# Recognition of a bacterial PIN domain-containing protein by a nanobody

Target, a bacterial PIN domain-containing protein: MAASLLLDAHALLWWLVEPEKLSGIAQKAIGDPAAAIFVSAASGWEIATKARLGQLPGAEGLLLNLPSLLQQQGFQPLAVQLHHGVRAGAYPQAHRDPFDRLLAAQAELEGLQLVSIDPALATFPCRLLW

Starting nanobody, numbered sequentially rather than by an antibody scheme: QVQLQESGGGLVQPGSSLRLSCAASGFEIKNKLMHWVRQAPGKGPEWVSIIPAKRDSINYATSVKGRFSISRDNPSKTLYLQMNSLRPEDSAVYYCARWTYDPDADGDGGGGIYYRGQGTQVTVSS

Backbone model:
Amino acid sequence: MAASLLLDAHALLWWLVEPEKLSGIAQKAIGDPAAAIFVSAASGWEIATKARLGQLPGAEGLLLNLPSLLQQQGFQPLAVQLHHGVRAGAYPQAHRDPFDRLLAAQAELEGLQLVSIDPALATFPCRLLW
Amino acid sequence: QVQLQESGGGLVQPGSSLRLSCAASGFEIKNKLMHWVRQAPGKGPEWVSIIPAKRDSINYATSVKGRFSISRDNPSKTLYLQMNSLRPEDSAVYYCARWTYDPDADGDGGGGIYYRGQGTQVTVSS
Repeated sequence: MAASLLLDAHALLWWLVEPEKLSGIAQKAIGDPAAAIFVSAASGWEIATKARLGQLPGAEGLLLNLPSLLQQQGFQPLAVQLHHGVRAGAYPQAHRDPFDRLLAAQAELEGLQLVSIDPALATFPCRLLW
Repeated sequence: QVQLQESGGGLVQPGSSLRLSCAASGFEIKNKLMHWVRQAPGKGPEWVSIIPAKRDSINYATSVKGRFSISRDNPSKTLYLQMNSLRPEDSAVYYCARWTYDPDADGDGGGGIYYRGQGTQVTVSS
């Protein structure tokens, strides 16, 4: 059965820029040509926000080309739907990062494995891969 | 130490070709996203070309598409920019660059680390 993966922003950026920084498991999973790889609109929002706040100096070319790089990788954009937002808001966990909560909700509701190094996400009802 | 050193610039006439080289030291360029940026006097940096870590799918700025070609030679750790049909508006200092992400930076979460060389001057003039 081919894997269906949702990348967090960190995993996406490392895959595009320097994949050797990913775990061996994550590298193999994302690089499997049979895998379906999704990138959330929430991650697009998170990356653009970091850039606006000056946290990604020198990344202008990467950001301008991000949609074409995703297309070239065969990665699928994943829209954020109302029920993703409702679920993310409803989680009882104290974790406050809205991007993380949205990704966890999308992974849970769409049946995707969330690729993330962040152990705090293990408290959500989604499957992590790292 | 991560270092990048550009070379191959010069003064040429319109319509000429130049090949820029970028020697990397302190890291392997294999499986890393590399790019070229240029900066003309009095202007901000302009992205020119990107070669991604995987799939070797290459992107160019519209102003240079069809005239410029990026490539790399992993064994020699060298990135290239072949520039054909040069125009006066291509005159600039050309930099090769490596960008990477560090999520662990304190405070604002750090984000990107940007490496570039000293640049090589390209002047296209009749």

All structures and binding outcomes here were predicted by computation, and none was measured in an experiment.

## Trial 1

The edit K54H replaced a CDR2 lysine that lay against target W15 and P19 and hydrogen-bonded through its backbone to target Q73. The modelled interface was essentially unchanged, so the starting design remained the reference, the best design so far. Histidine kept those contacts and added a hydrogen bond to the W15 backbone, with no net benefit.

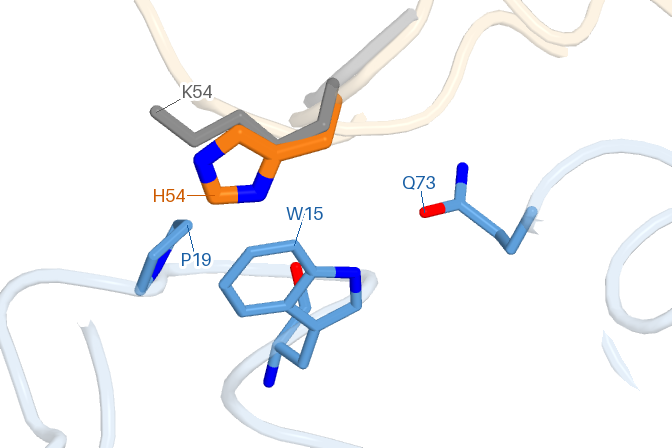
K54H, with the old side chain in gray, the new one in orange, and target W15, P19 and Q73 in blue. The close-ups each come from a single predicted structure, whose polar contacts are dashed; a bond that most other predictions lack is treated as absent in the text.

## Trial 2

G111Q gave a side chain to a CDR3 glycine that only grazed target Q55 and L56. This made no appreciable difference. Glutamine made the same marginal contacts, suggesting that it found no useful partner.

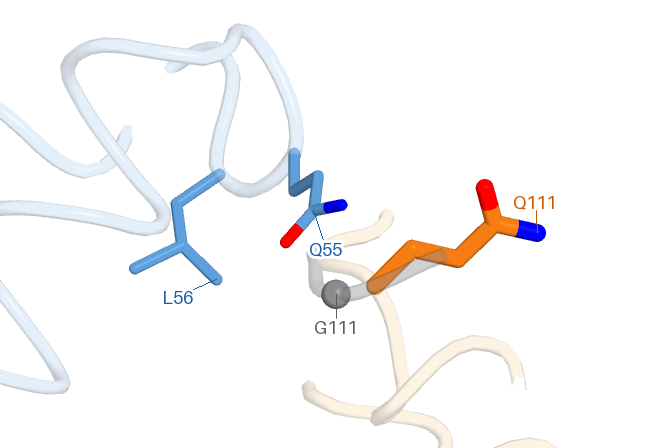
G111Q beside target Q55 and L56.

## Trial 3

D108E lengthened an acidic CDR3 residue that brushed target Q55. The modelled interface held steady. Glutamate instead approached target K50, but the contact was probably too faint for the opposite charges to contribute much.

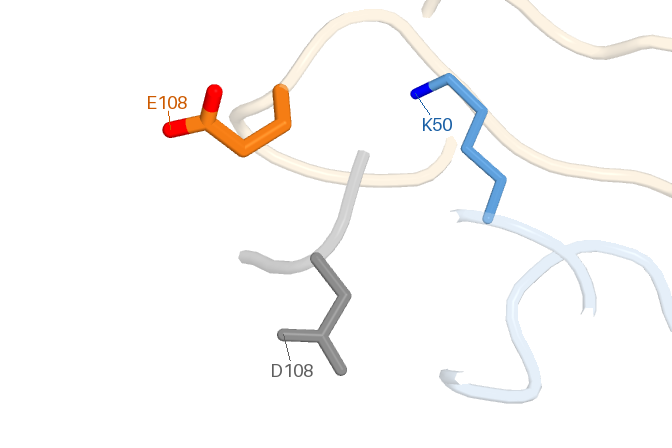
D108E near target K50, with the old binder superimposed on the new pose.

## Trial 4

In CDR2, S57K put a long, positively charged side chain where serine had rested against target Q72. Neither gain nor loss followed. Lysine met the same helix residue, its flexibility perhaps accommodating the extra length.

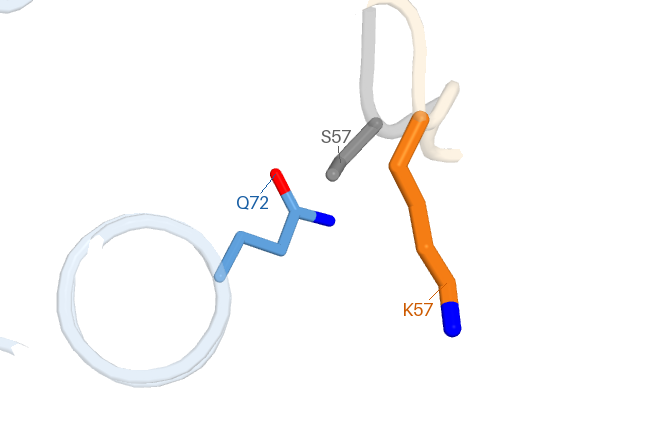
S57K next to target Q72.

## Trial 5

T100A removed the hydroxyl from a CDR3 threonine hydrogen-bonded to target E18. The modelled interface stayed level with the reference. Alanine lost the bond and only skimmed target V17. Binder R98 still formed a salt bridge with E18, which may have made the threonine dispensable.

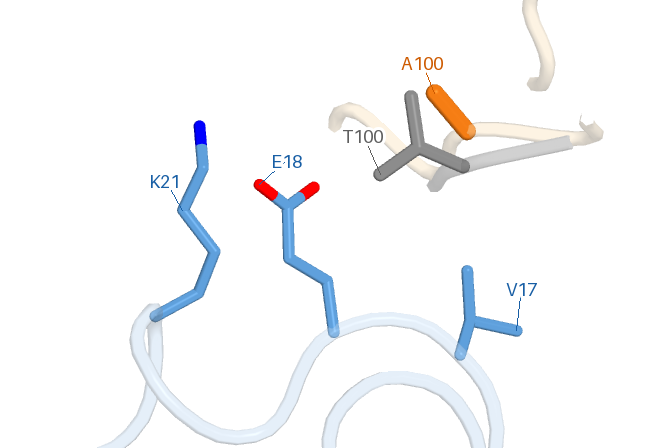
T100A with target V17, E18 and K21.

## Trial 6

P103H replaced a CDR3 proline seated against target H10 and W14. The effect was negligible. Histidine contacted the same aromatic residues, so either ring apparently served to cover this patch.

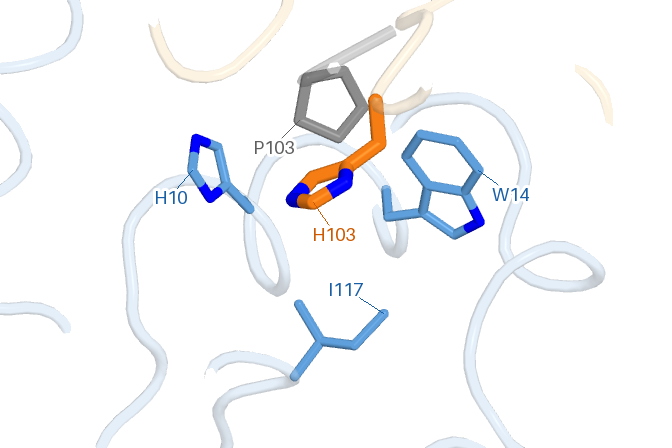
P103H with target H10, W14 and I117.

## Trial 7

Y114H placed a smaller aromatic ring at a CDR3 position that leaned on target G58. The modelled interface neither improved nor deteriorated. Histidine met that loop glycine as tyrosine had, consistent with a contact that did not need the phenol.

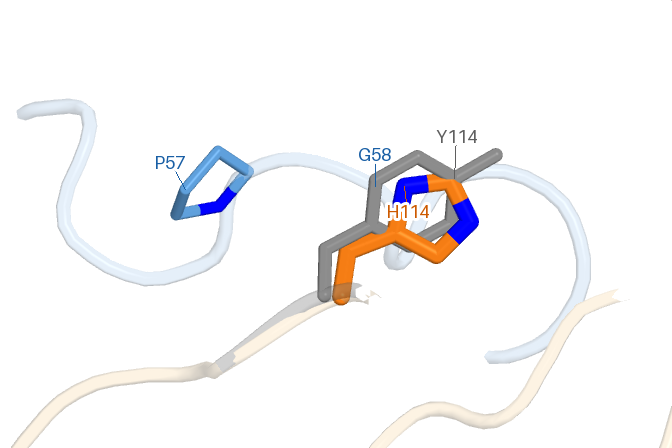
Y114H beside target P57 and G58.

## Trial 8

A53F greatly enlarged a CDR2 alanine that touched target V17 and P19. The result was comparable to the reference. Phenylalanine retained P19 but exchanged V17 for target W15, apparently trading one nonpolar contact for another.

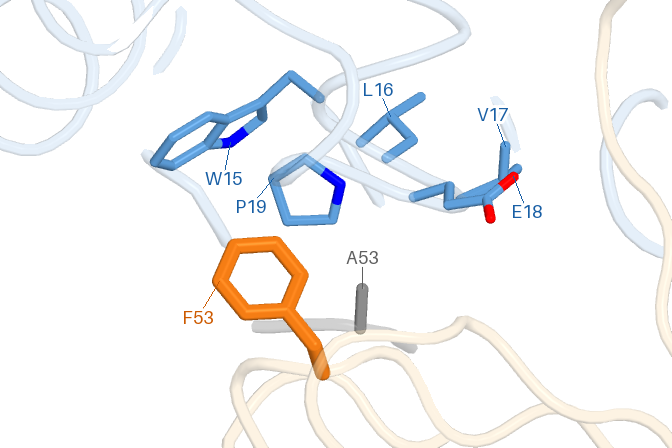
A53F along target W15, L16, V17, E18 and P19.

## Trial 9

K54I substituted a branched hydrocarbon for the CDR2 lysine contacting target W15, P19 and Q73. It left the modelled interface about as favorable as before. Isoleucine preserved both the packing and the backbone hydrogen bond to Q73. With lysine, histidine and isoleucine all tolerated, charge seemed unimportant here.

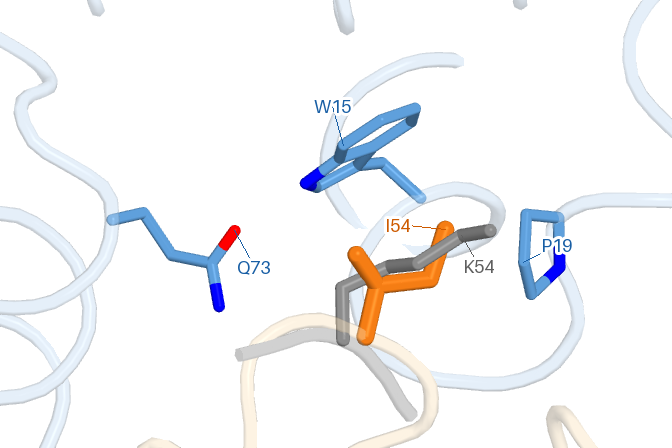
K54I with target W15, P19 and Q73.

## Trial 10

R55Q neutralized and shortened a CDR2 arginine that lay along target Q73. No clear change resulted. The new glutamine made only glancing contact with target Q72 and Q73, suggesting that arginine's packing contributed little in this reference.

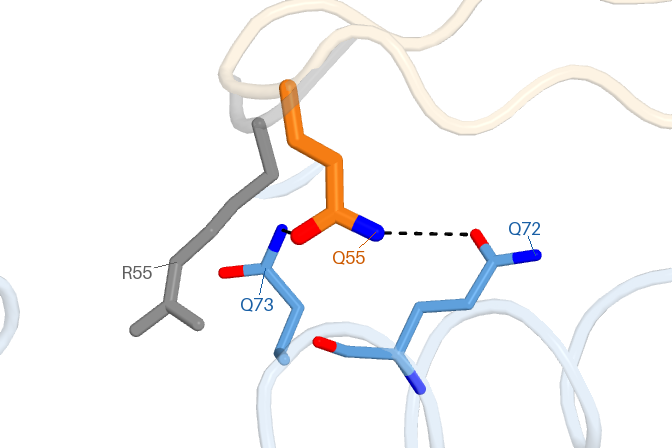
R55Q near target Q72 and Q73.

## Trial 11

L33I altered a CDR1 leucine that both pressed against target V17 and shared a main-chain hydrogen bond with it. The modelled interface deteriorated, and leucine was retained. Isoleucine kept both interactions, so the contacts did not explain the loss. Branching closer to the backbone may have fitted poorly where the chains met so closely.

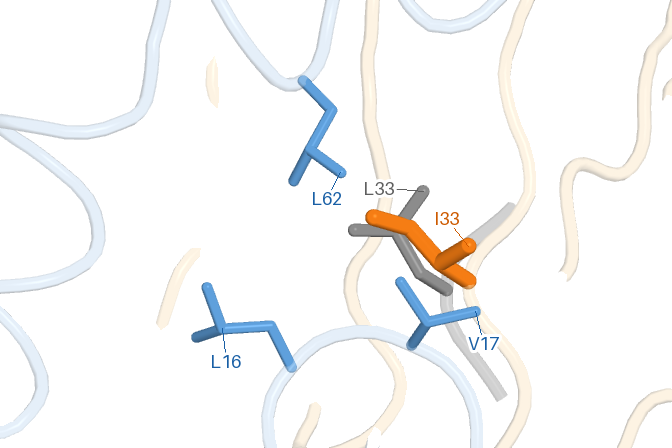
L33I among target L16, V17 and L62.

## Trial 12

Y114E exchanged the CDR3 tyrosine resting on target G58 for a flexible, acidic residue. The modelled interface improved, and this design became the reference.

Glutamate still touched G58 and formed no salt bridge with the target. Elsewhere, binder I50 shifted from target G61 to L62, binder W99 lost contact with L62, and binder N59 lost its hydrogen bond to target N65. These changes offered no clear explanation, although the neutral histidine result hinted that removing the aromatic ring might have mattered.

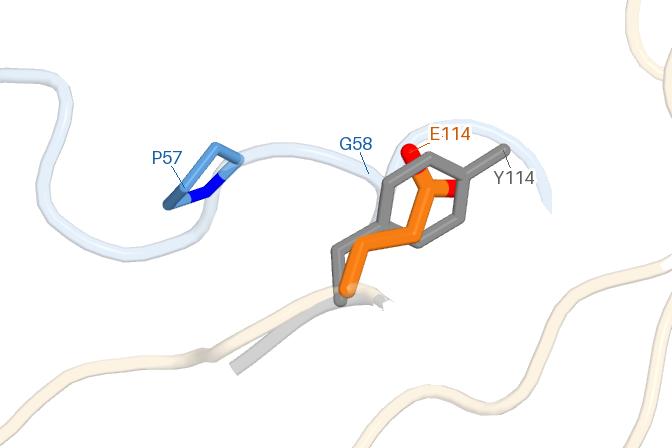
Y114E beside target P57 and G58.

## Trial 13

I58T introduced a smaller, polar side chain at a CDR2 position just within reach of target Q72. This improved the modelled interface, making Y114E + I58T the reference. Threonine's contact with Q72 was just as marginal, leaving the gain unexplained by direct recognition. A hydroxyl may simply have suited the local environment better than hydrocarbon.

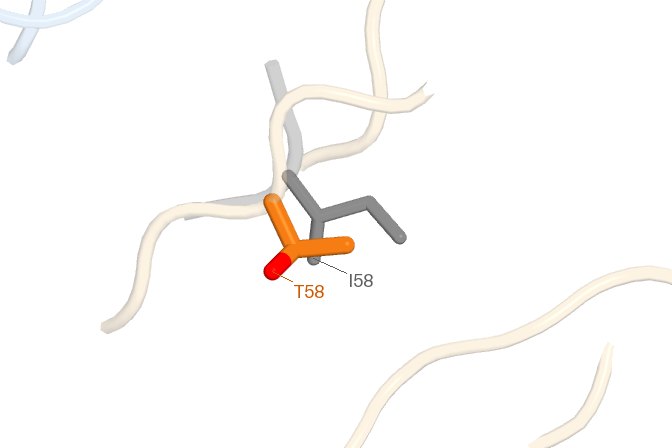
I58T, with no target residue near enough to be drawn.

## Trial 14

E114T shortened and neutralized the CDR3 glutamate adjoining target G58. The modelled interface was on a par with the reference, which kept glutamate. Threonine only brushed target P57 and G58, and the main-chain hydrogen bond with target Q55 passed from binder G112 to G111. Negative charge therefore seemed unnecessary at position 114, where both nonaromatic residues served similarly.

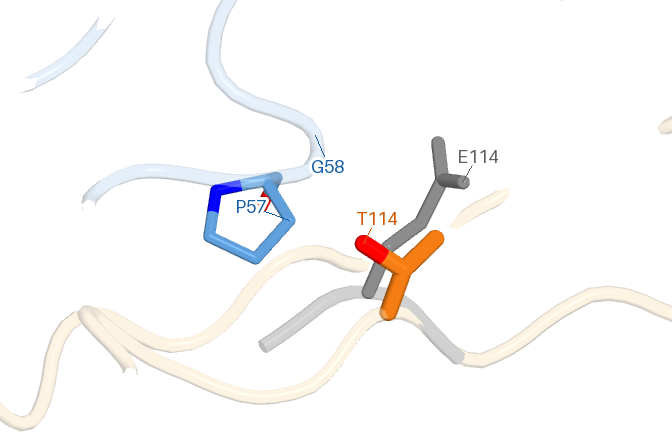
E114T beside target P57 and G58.

## Trial 15

R55T replaced the CDR2 arginine, which in the current reference both lay against target Q73 and hydrogen-bonded to its backbone. The edit was dropped because the modelled interface deteriorated. Threonine scarcely reached Q73, and neighboring binder K54 also lost its backbone bond to that residue.

A short, β-branched side chain probably supported this loop contact poorly. The earlier tolerance of glutamine could have reflected its greater length, or a reference in which arginine had no such hydrogen bond to lose.

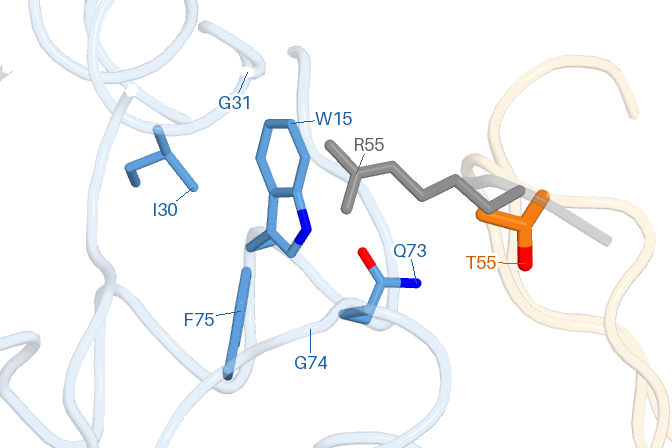
R55T with target W15, I30, G31, Q73, G74 and F75.

## Trial 16

S57H put an imidazole ring in place of the CDR2 serine hydroxyl beside target Q72. The modelled interface deteriorated, so serine stayed. Histidine maintained the Q72 contact, but binder A53 lost its main-chain hydrogen bond with target L16, and binder K54 and R55 lost their bonds to target Q73. The rigid ring may have displaced the loop in a way that flexible lysine, tried in the starting design, had not.

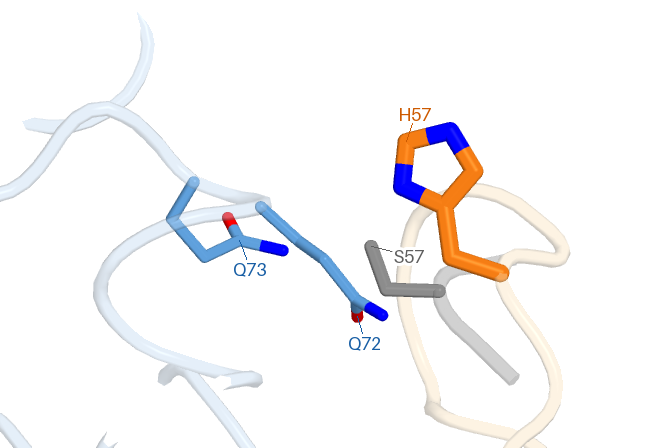
S57H next to target Q72 and Q73.

## Trial 17

Y101L replaced a CDR3 tyrosine nestled among target H10, L13, W14 and L56, which hydrogen-bonded to H10 and, through its backbone, to W14. With leucine the modelled interface deteriorated, and the reference stood.

Leucine touched target L13, W14 and V17 but lost the hydrogen bonds and the packing against H10 and L56. Although CDR2 gained some contacts, the salt bridge between binder R98 and target E18 disappeared. The site probably favored tyrosine's reach, flat ring and polar tip over hydrophobicity alone.

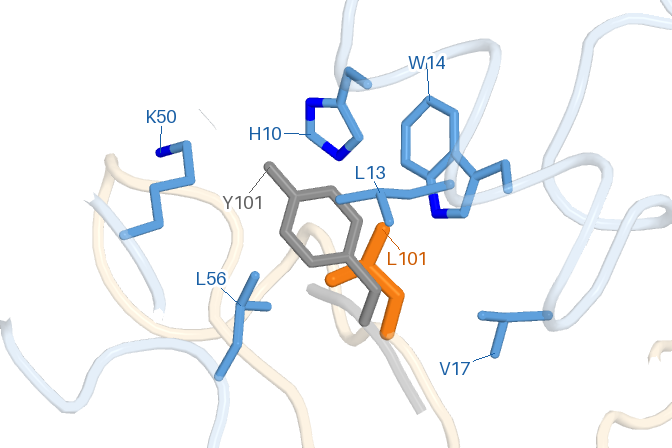
Y101L among target H10, L13, W14, V17, K50 and L56.

## Trial 18

P52V exchanged a CDR2 proline in contact with target L69 for a branched, nonpolar residue. The modelled interface improved, and the edit joined the reference.

Valine reached target L16 as well as L69, bridging leucines from separate helices. Binder N31, L33 and W47 gained contacts with target P19, L62 and L64, respectively, while W47 left target N65 and binder N59 lost its hydrogen bond to target Q72. Fuller hydrophobic packing probably outweighed these losses, perhaps helped by release of proline's backbone constraint.

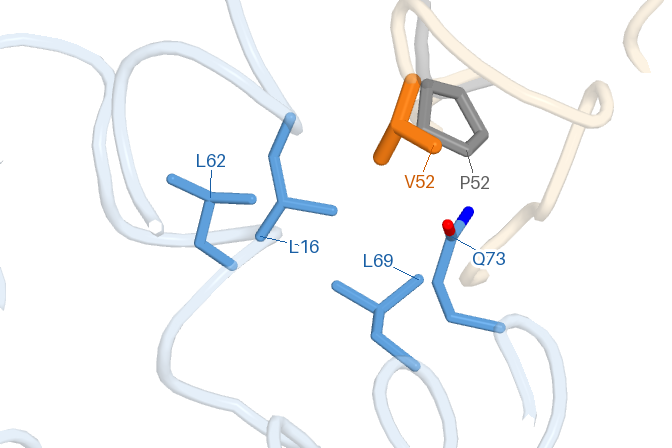
P52V among target L16, L62, L69 and Q73.

## The resulting design

The best design carried P52V + I58T + Y114E. Its modelled interface was greatly improved over the start and was predicted with confidence.

Final sequence: QVQLQESGGGLVQPGSSLRLSCAASGFEIKNKLMHWVRQAPGKGPEWVSIIVAKRDSTNYATSVKGRFSISRDNPSKTLYLQMNSLRPEDSAVYYCARWTYDPDADGDGGGGIEYRGQGTQVTVSS

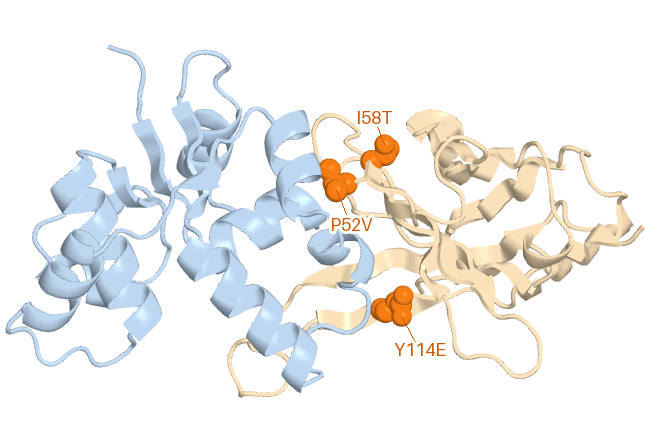
The final complex, with the target in pale blue, the binder in pale orange and the side chains of P52V + I58T + Y114E as orange spheres.

## What the target favored in a binder

The predictions favored nonpolar coverage of the target's helices, supported by polar pairings. In CDR3, Y101 supplied an aromatic ring and hydroxyl beside target H10 and W14. Binder W99 spanned target V17, the L56–A59 loop and L62, while binder K32 and R98 paired with target E20 and E18, respectively. W99, K32 and R98 were never edited, so their importance was inferred from contacts alone.

Around target L16, V17, L62 and L69, the models preferred aliphatic side chains of particular shapes: leucine at binder position 33 and valine at 52. Beside target Q72 and Q73, they favored an intact CDR2 hydrogen-bond network, with long-reaching arginine at binder position 55 and small serine at 57. At the binder's more lightly engaged positions, they preferred threonine at 58 and glutamate or threonine at 114, for less evident reasons.

Binder positions 53, 54, 100, 103, 108 and 111 tolerated the edits tried without gain. The predictions argued against the β-branched replacements L33I and R55T, a histidine ring at 57, and reducing Y101 to leucine.